The target is a conserved domain protein from Clostridium.

Target sequence: MKNKLKKLRLQFGLTQGELAQKLKVARPTISNIEREIYTPSGSLMIRIANFFGKPAEQIFFEDSVMQEEQKII

Starting antibody Fv, with heavy (HC) and light (LC) chains each numbered sequentially: VH: QVQLVQSGAEVKKPGASVKVSCKGSGYNLLLQRMHWVRQAPGQRLEWIGEITATIHFEKYNQKFKGRVTLTVDISASTAYMELSSLRSEDTAVYYCARTIFYTDINAMIWGQGTLVTVSS VL: DVVMTQSPLSLPVTPGEPASISCRSSQSLLNSDTGDTFNWYLQKPGQSPQLLIYGISNRASGVPDRFSGSGSGTDFTLKISRVEAEDVGVYYCMQKYDGLYTFGQGTKVEIK

Computed backbone of the complex, before any changes:
């Protein structure tokens, strides 16, 4: 699943380990989400969205549809 | 443009505490990564720590952990650094700084500095 | 602990001549997981530090093109192609490594 997690995490100055600790997940979970080889559960997507104070659809999106909608906006 | 305006110079005795303020004008400090850095006379710049209020994140240089507390008063748009158990070696200019999201990651824009003098 | 070593610590220059400042870090840059980076700051006399170069080689807004940054790994360089009187001050390198920030000793540039 396409996402902006790495970009957003780095904007807040967090290491993968620091973010993982805040989200109560393992560091490899963060790494695998950022590498787009793991699709987080809906509950984890909501926790990530709440942590950053951003709607989940601004962080996680389908490859072609979500990217095209962001370009339009 | 965002400006960071710090509180005025302070004179303290050893063992006291100091609380330096840093006010952001025309901007929401909730979205900023705020840093504190000091410079003792004739010494290099030294990073003290950072705070990001929106994600409840604080990180300190281990040299200062246990003596420094960083806070943000959201309603006043003001960041604070409190340093306790002051010693003469804490005499320095203390700077607040923010990062810039739009132009670069981890770049800092600095306040004017606050001289803290610790003497008996 | 990251150790940043600047060279030289004092750099008297003649206006119009080039200047070069090096900075060596004990830790190699390029850890993308932590957002590691390298910046240069200038502290003019009586002023707070101001950003000069970010991300190794990018000039901050309003910085003249006579300033350039380069480097990789542990070795970084700031160059001034033609020094002007307004360029006097103390130049600091800074590295972000594993979420922590470290400054070099500073290089005092002054007109001789």
């Amino acid at each position: 699943m396409k996402n902006k997690l790495k970009k957003l995490r780095l904007q807040f100055g967090l290491t993968q380990g620091e973010l993982a600790q805040k989200l109560k997940v393992a560091r490899p979970t963060i790494s695998n989400i950022e590498r787009e080889i793991y699709t987080p559960s809906g509950s984890l997507m909501i926790r990530i969205a709440n942590f950053f104070g951003k709607p989940a659809e601004q962080i996680f999106f389908e490859d072609s549809v979500m990217q095209e909608e962001q370009k339009i906006i | 443009q965002v400006q960071l305006v710090q509180s005025g110079a302070e004179v303290k005795k050893p063992g006291a505490s100091v609380k330096v303020s840093c006010k952001g004008s025309g901007y929401n400090l909730l979205l900023q990564r705020m840093h504190w850095v000091r410079q003792a006379p004739g010494q290099r710049l030294e990073w003290i720590g950072e705070i990001t209020a929106t994600i409840h994140f604080e990180k300190y240089n281990q040299k200062f952990k246990g003596r420094v507390t960083l806070t943000v008063d959201i309603s006043a748009s003001t960041a604070y650094m409190e340093l306790s158990s002051l010693r003469s070696e804490d005499t320095a200019v203390y700077y607040c700084a923010r990062t810039i999201f739009y132009t670069d990651i981890n770049a800092m824009i600095w306040g004017q500095g606050t001289l803290v003098t610790v003497s008996s | 602990d990251v150790v940043m070593t600047q060279s030289p610590l004092s750099l008297p220059v003649t206006p119009g001549e080039p200047a070069s400042i090096s900075c060596r870090s004990s830790q190699s840059l390029l850890n993308s997981d932590t957002g590691d980076t390298f910046n240069w700051y200038l502290q003019k006399p009586g002023q707070s530090p101001q950003l000069l170069i970010y991300g190794i080689s990018n000039r901050a807004s309003g910085v003249p093109d006579r300033f350039s940054g380069s480097g990789s790994g542990t070795d970084f360089t700031l160059k001034i192609s033609r020094v002007e009187a307004e360029d006097v001050g103390v130049y600091y390198c800074m590295q972000k490594y594993d979420g922590l920030y470290t400054f070099g000793q500073g290089t005092k540039v002054e007109i001789k």

All structures and binding outcomes here are computed, not measured.

## Round 1: LC D33E and G35M

Q: LC Asp33 makes a backbone hydrogen bond to target Arg9, and LC Gly35 grazes target Leu10. What happens with D33E and G35M together?

A: The variant is predicted to bind more weakly than the start, which remains the current lead. No reliable pose emerges. Both edits add bulk and may crowd the loop, but their effects cannot be separated.

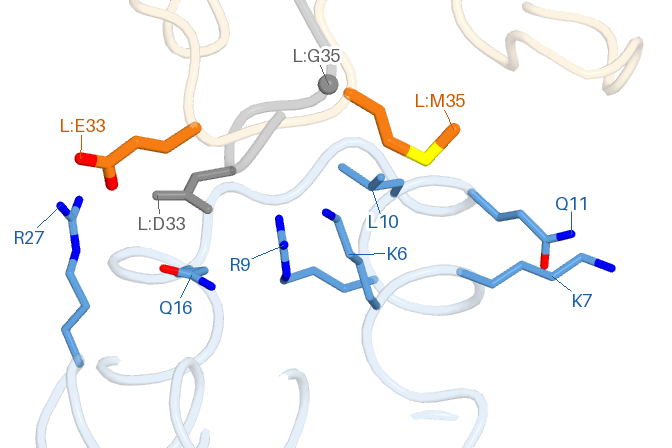
LC D33E and G35M near target Arg9, Leu10 and Gln16, with old side chains gray, new ones orange and target residues blue. The close-ups each come from a single predicted structure, whose polar contacts are dashed; some don't hold up in repeat predictions, and the text doesn't count them.

## Round 2: HC R33L and F101S

Q: HC Arg33 rests against target Phe12 and Gly13, and HC Phe101 against target Gln11. How do R33L and F101S fare?

A: The modelled interaction gets weaker, and neither edit is kept. The binder's placement is uncertain, though shrinking two side chains plausibly leaves this stretch of the target poorly covered.

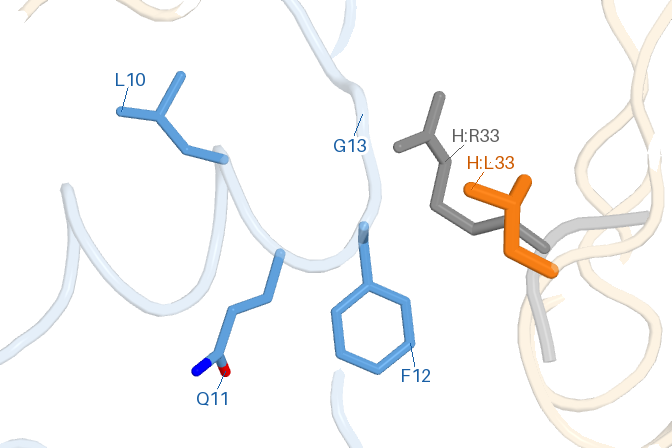
HC R33L beside target Gln11, Phe12 and Gly13.

## Round 3: HC T54F

Q: HC Thr54 only brushes target Phe12. What does an aromatic ring, through T54F, do here?

A: Predicted binding is about the same, so the current lead stays. The ring lies against target Phe12, Phe52 and Gly53, and the contacts do not explain why this broader coverage brings no gain.

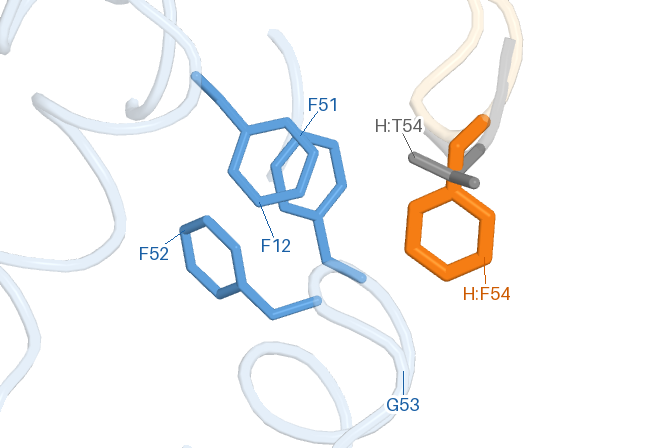
HC T54F with target Phe12, Phe52 and Gly53.

## Round 4: HC I55Y and LC S32E

Q: HC Ile55 nestles among target Phe12, Leu14 and Phe51, while LC Ser32 hydrogen-bonds to target Lys6. What follows from HC I55Y with LC S32E?

A: The pair comes out behind in the prediction, without a dependable pose, and is dropped. Tyrosine may be too large for the hydrophobic patch, or glutamate too long to replace serine's hydrogen bond, despite a charge that complements lysine.

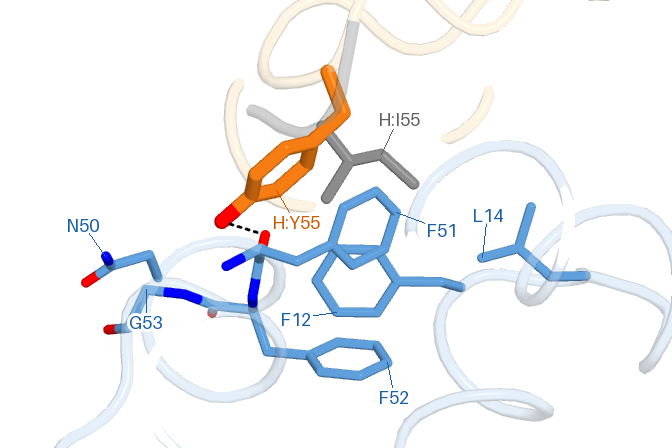
HC I55Y among target Phe12, Leu14 and Phe51.

## Round 5: HC F57K and LC K96R

Q: HC Phe57 lies on target Leu14 and Glu18, and LC Lys96 just reaches target Gly13. Where do HC F57K and LC K96R leave the design?

A: Weaker binding is predicted, and the start remains the current lead. The new contacts are uncertain. Lysine could in principle pair with target Glu18, but probably covers target Leu14 less well than a ring. The bulkier arginine may also contribute.

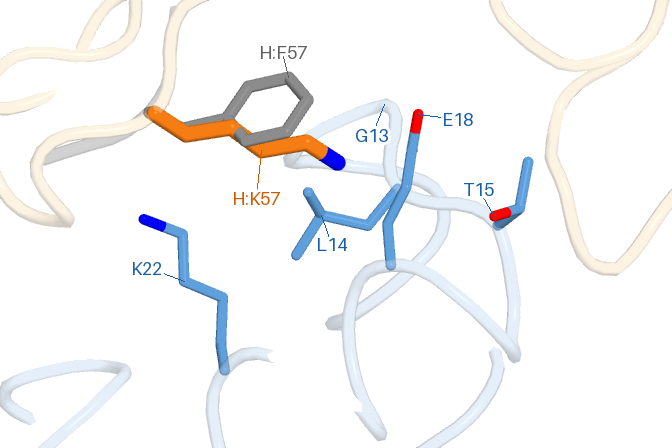
HC F57K near target Leu14, Glu18 and Lys22.

## Round 6: HC F101L

Q: HC Phe101 leans on target Gln11. What comes of F101L, which is still hydrophobic but has no ring?

A: This variant is predicted to bind far more tightly and becomes the current lead. HC Leu101 settles against target Phe12. HC Tyr102 gains contact with target Leu8 and Phe12, and HC Phe57 with target Lys22. The smaller, branched side chain seems to let the binder seat more closely on the target's hydrophobic surface, with effects well beyond the edited residue.

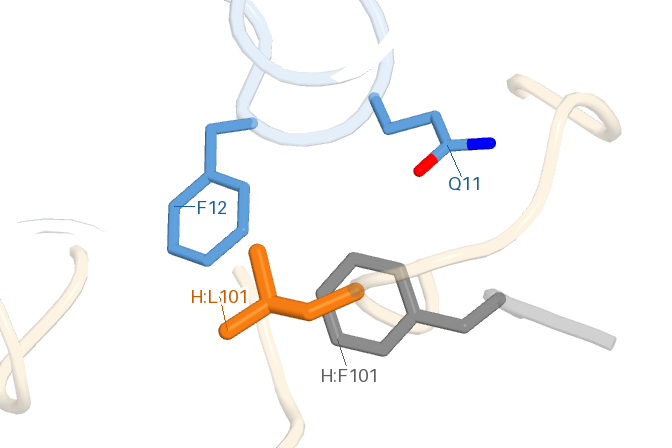
HC F101L beside target Gln11 and Phe12.

## Round 7: HC R33L and LC G35Q

Q: HC Arg33 now contacts target Phe12, and LC Gly35 still skims target Leu10. What do HC R33L and LC G35Q do?

A: The modelled interaction gets much weaker, with no trustworthy pose, and both edits are set aside. Leucine lacks arginine's reach, and glutamine may strain a loop shaped around glycine. Either could be responsible.

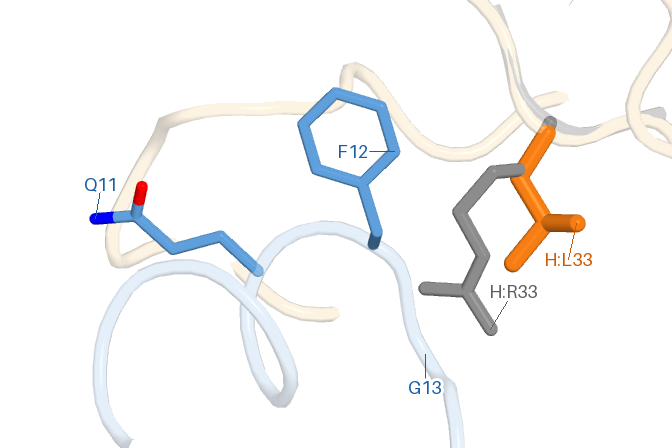
HC R33L with target Gln11, Phe12 and Gly13.

## Round 8: LC T34D

Q: In the current lead, LC Thr34 makes only glancing contact with target Leu10. How does the negative charge of T34D play out?

A: It comes out ahead in the prediction and joins HC F101L in the current lead. LC Asp34 forms a salt bridge with target Arg9, sits against target Thr15 and hydrogen-bonds to the backbone of target Gln16. A short carboxylate appears well suited to a site offering both a positive charge and a backbone donor.

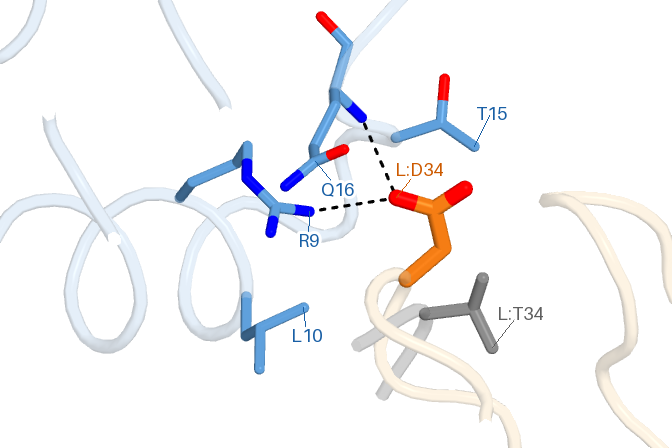
LC T34D near target Arg9, Thr15 and Gln16.

## Round 9: LC K96N

Q: LC Lys96 lies at the edge of contact with target Gly13. What is the effect of the shorter, neutral side chain in K96N?

A: Predicted binding falls sharply, so lysine stays. No reliable pose is found, and the faint original contact cannot explain the loss. Lysine may support the binder's own loops or its charge balance.

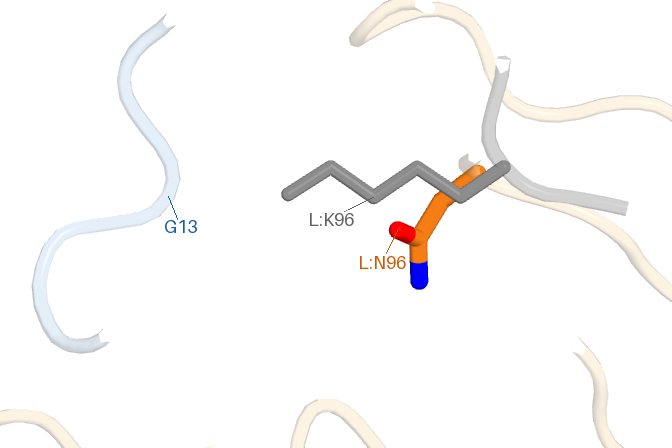
LC K96N beside target Gly13.

## Round 10: LC G99E

Q: LC Gly99 lightly touches target Thr15. What happens when G99E gives it an acidic side chain?

A: The variant comes out far behind in the prediction and is discarded. Its placement is unresolved. Glutamate might crowd the interface, repel nearby target Glu18 or disfavor a backbone turn that glycine allows.

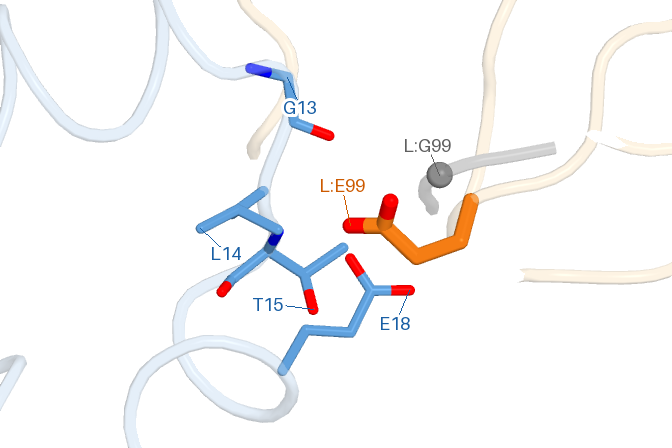
LC G99E near target Thr15 and Glu18.

## Round 11: HC D104I

Q: HC Asp104 hydrogen-bonds to target Gln11. How does the nonpolar edit D104I compare?

A: It is predicted to bind more weakly, and the current lead stands. Isoleucine hardly reaches target Gln11, and HC Tyr102 loses a hydrogen bond to the backbone of target Phe52. A branched hydrophobic residue at this polar spot may shift the loop.

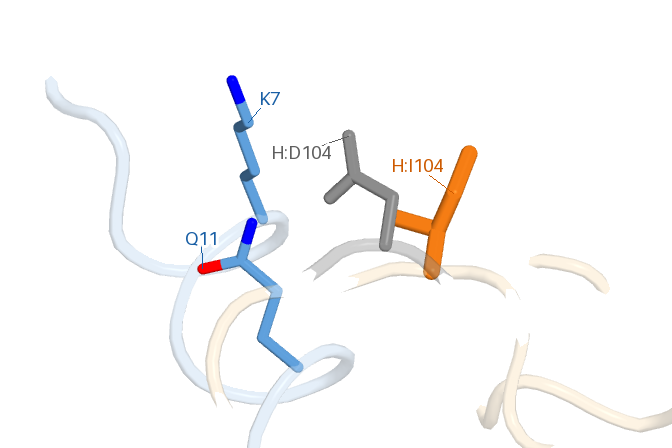
HC D104I with target Lys7 and Gln11.

## Round 12: HC T54F and I100P

Q: HC Thr54 grazes target Phe12, and HC Ile100 grazes target Gln11. What results from combining T54F with I100P?

A: The modelled interaction gets stronger, and both edits enter the current lead. HC Phe54 covers target Phe12, Phe52 and Gly53, while HC Pro100 scarcely meets target Gln11. HC Arg33 gives up a hydrogen bond to the backbone of target Phe12. Proline may stiffen its loop in a useful shape, or the ring may count for more than in round 3 now that other residues have changed. Neither edit is tested alone on this background.

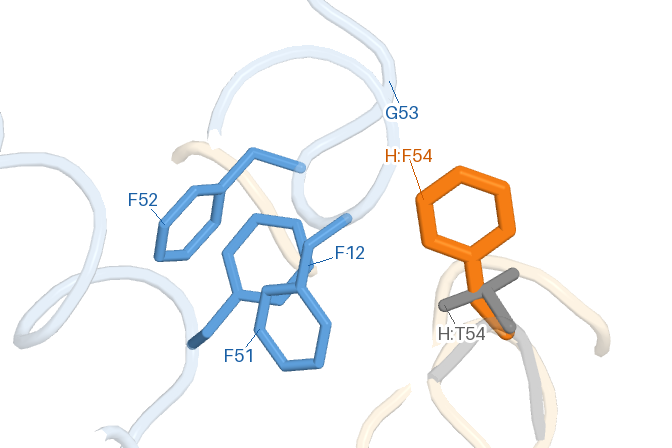
HC T54F beside target Phe12, Phe52 and Gly53.

## Round 13: HC T103K and LC G35A

Q: HC Thr103 has slight contact with target Gln11, as LC Gly35 does with target Leu10. What about HC T103K with LC G35A?

A: The prediction puts this pair behind the current lead, so it is not kept. The lysine only brushes target Gln11, the alanine has no consistent target contact, and LC Asp36 now rests on target Leu10. Even a methyl group may rearrange that loop, though the contacts do not settle the cause.

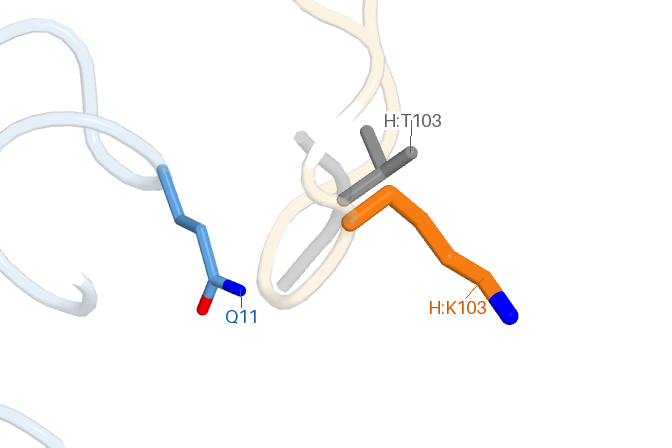
HC T103K near target Gln11.

## Round 14: HC I55F

Q: HC Ile55 fits against target Phe12, Leu14 and Phe51 and makes a backbone hydrogen bond to target Lys22. How does this patch respond to I55F?

A: Much weaker binding is predicted, and isoleucine stays. The ring loses target Leu14 while keeping the other contacts. HC Arg33 also comes away from target Phe12, and HC Phe54 from target Gly53. Shape seems to matter as much as hydrophobicity: a rigid ring may push its neighbors off the surface, which would also fit the tyrosine variant in round 4.

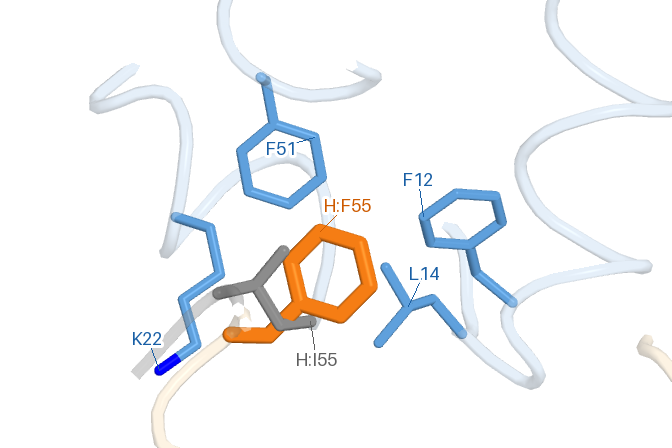
HC I55F among target Phe12, Leu14, Lys22 and Phe51.

## Round 15: HC R33L

Q: HC Arg33 lies along target Phe12 and Gly13. What does R33L do on its own?

A: The modelled interaction weakens, and arginine is retained. Leucine merely skims target Gln11, Phe12 and Gly13. Elsewhere, HC Lys59 gains a hydrogen bond to the backbone of target Gly13, and LC Asp33 a salt bridge with target Arg35. These hint at a shifted pose that fits less well overall.

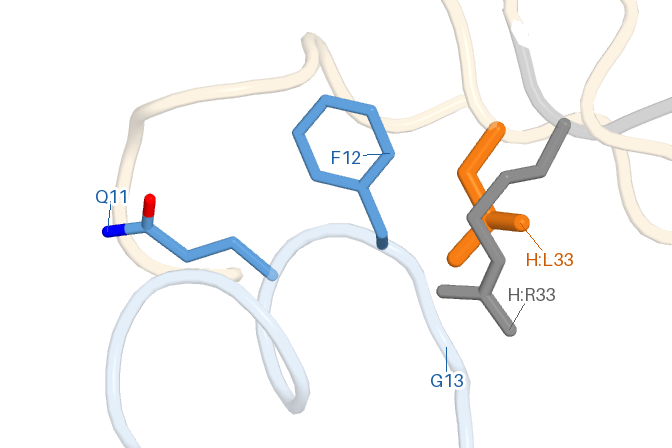
HC R33L near target Gln11, Phe12 and Gly13.

## Round 16: HC L101W

Q: HC Leu101 sits against target Phe12. What happens with the larger surface of L101W?

A: The design is predicted to bind far more weakly and cannot be placed reliably, so leucine stays. Since phenylalanine also trails leucine here, the site probably has too little room for an aromatic ring when the binder is closely seated.

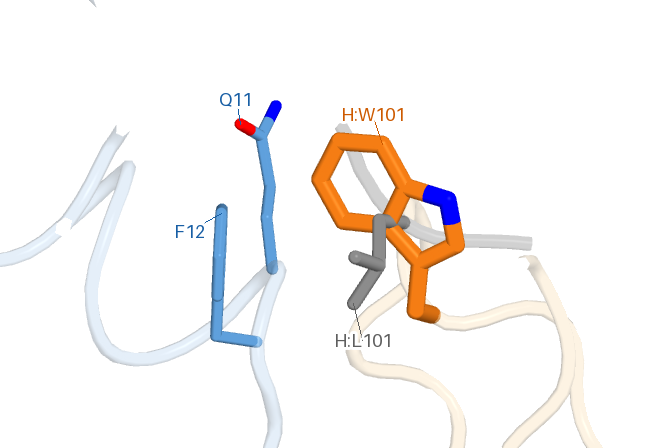
HC L101W beside target Gln11 and Phe12.

## Round 17: HC R33T

Q: HC Arg33 still covers target Phe12 and Gly13. How does the small, polar side chain of R33T fare?

A: The prediction is essentially level, and the current lead is unchanged. Threonine only grazes target Phe12, so arginine's contacts appear dispensable. Lost contact alone therefore cannot explain round 15, where leucine's particular shape or lack of polarity may be the problem.

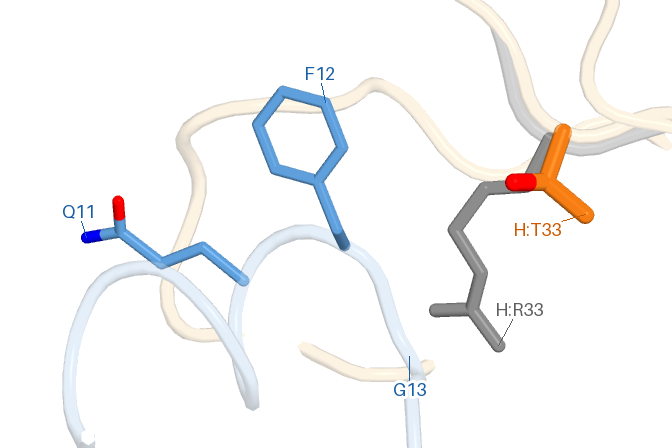
HC R33T with target Gln11, Phe12 and Gly13.

## Round 18: HC D104S

Q: HC Asp104 holds its hydrogen bond to target Gln11. What follows from D104S?

A: Predicted binding hardly changes, and aspartate is kept. Serine makes only faint contact with target Gln11, so neither the hydrogen bond nor the charge seems essential. The loss in round 11 more likely reflects isoleucine's bulk or hydrophobicity.

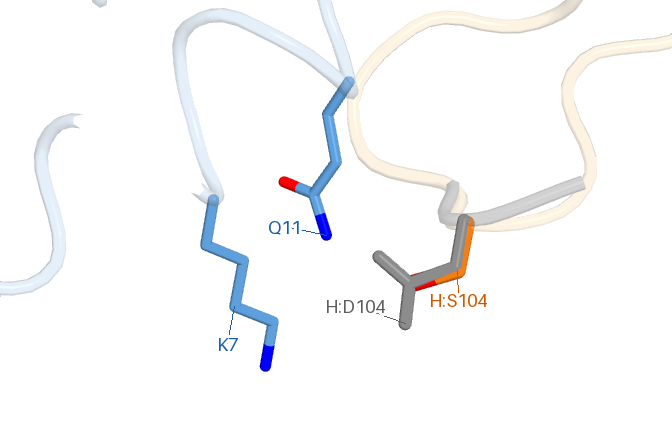
HC D104S near target Lys7 and Gln11.

## What the predictions favor

The best design overall is the one from round 12. It carries HC T54F, I100P and F101L together with LC T34D, and is predicted to bind far more tightly than the start, with a confidently modelled interface.

Final sequence: VH: QVQLVQSGAEVKKPGASVKVSCKGSGYNLLLQRMHWVRQAPGQRLEWIGEITAFIHFEKYNQKFKGRVTLTVDISASTAYMELSSLRSEDTAVYYCARTPLYTDINAMIWGQGTLVTVSS VL: DVVMTQSPLSLPVTPGEPASISCRSSQSLLNSDDGDTFNWYLQKPGQSPQLLIYGISNRASGVPDRFSGSGSGTDFTLKISRVEAEDVGVYYCMQKYDGLYTFGQGTKVEIK

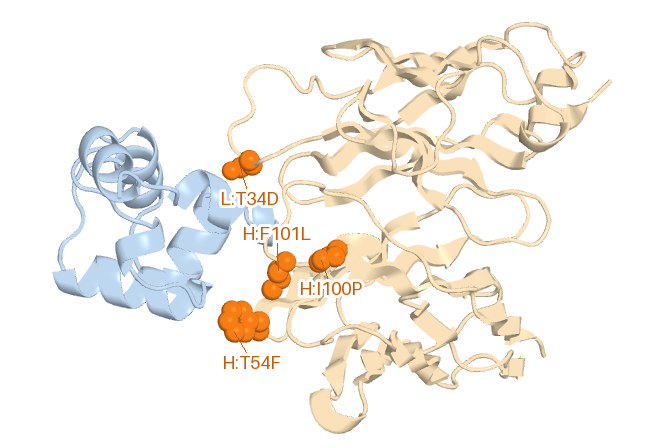
The whole final complex, with the target pale blue, the binder pale orange and side chains that differ from the start as orange spheres.

The predictions favor a closely fitted hydrophobic center around target Phe12. Medium-sized aliphatic side chains suit it best: isoleucine at HC 55 and leucine at HC 101. Aromatic rings lie around them, with HC Phe57 across target Leu14, Glu18 and Lys22, and HC Tyr102 against target Leu8, Phe12 and Lys54. HC Phe54 extends the contact to target Phe52 and Gly53, although a gain appears only in the variant that also has HC Pro100.

Around that center, the favored design matches polar groups to specific partners. LC Asp34 pairs with target Arg9 and the backbone of target Gln16, and HC Lys59 pairs with target Glu18. Backbone hydrogen bonds tie HC Ile55 and His56 to target Lys22, and LC Asp33 to target Arg9. HC 33 accepts arginine or threonine, and HC 104 aspartate or serine.

The predictions argue against aromatic rings at HC 55 and HC 101, leucine at HC 33 and isoleucine at HC 104. They also favor keeping LC Lys96 and LC Gly99, and possibly LC Gly35, which is only ever edited alongside another position. Having little contact with this target does not make a residue safe to replace.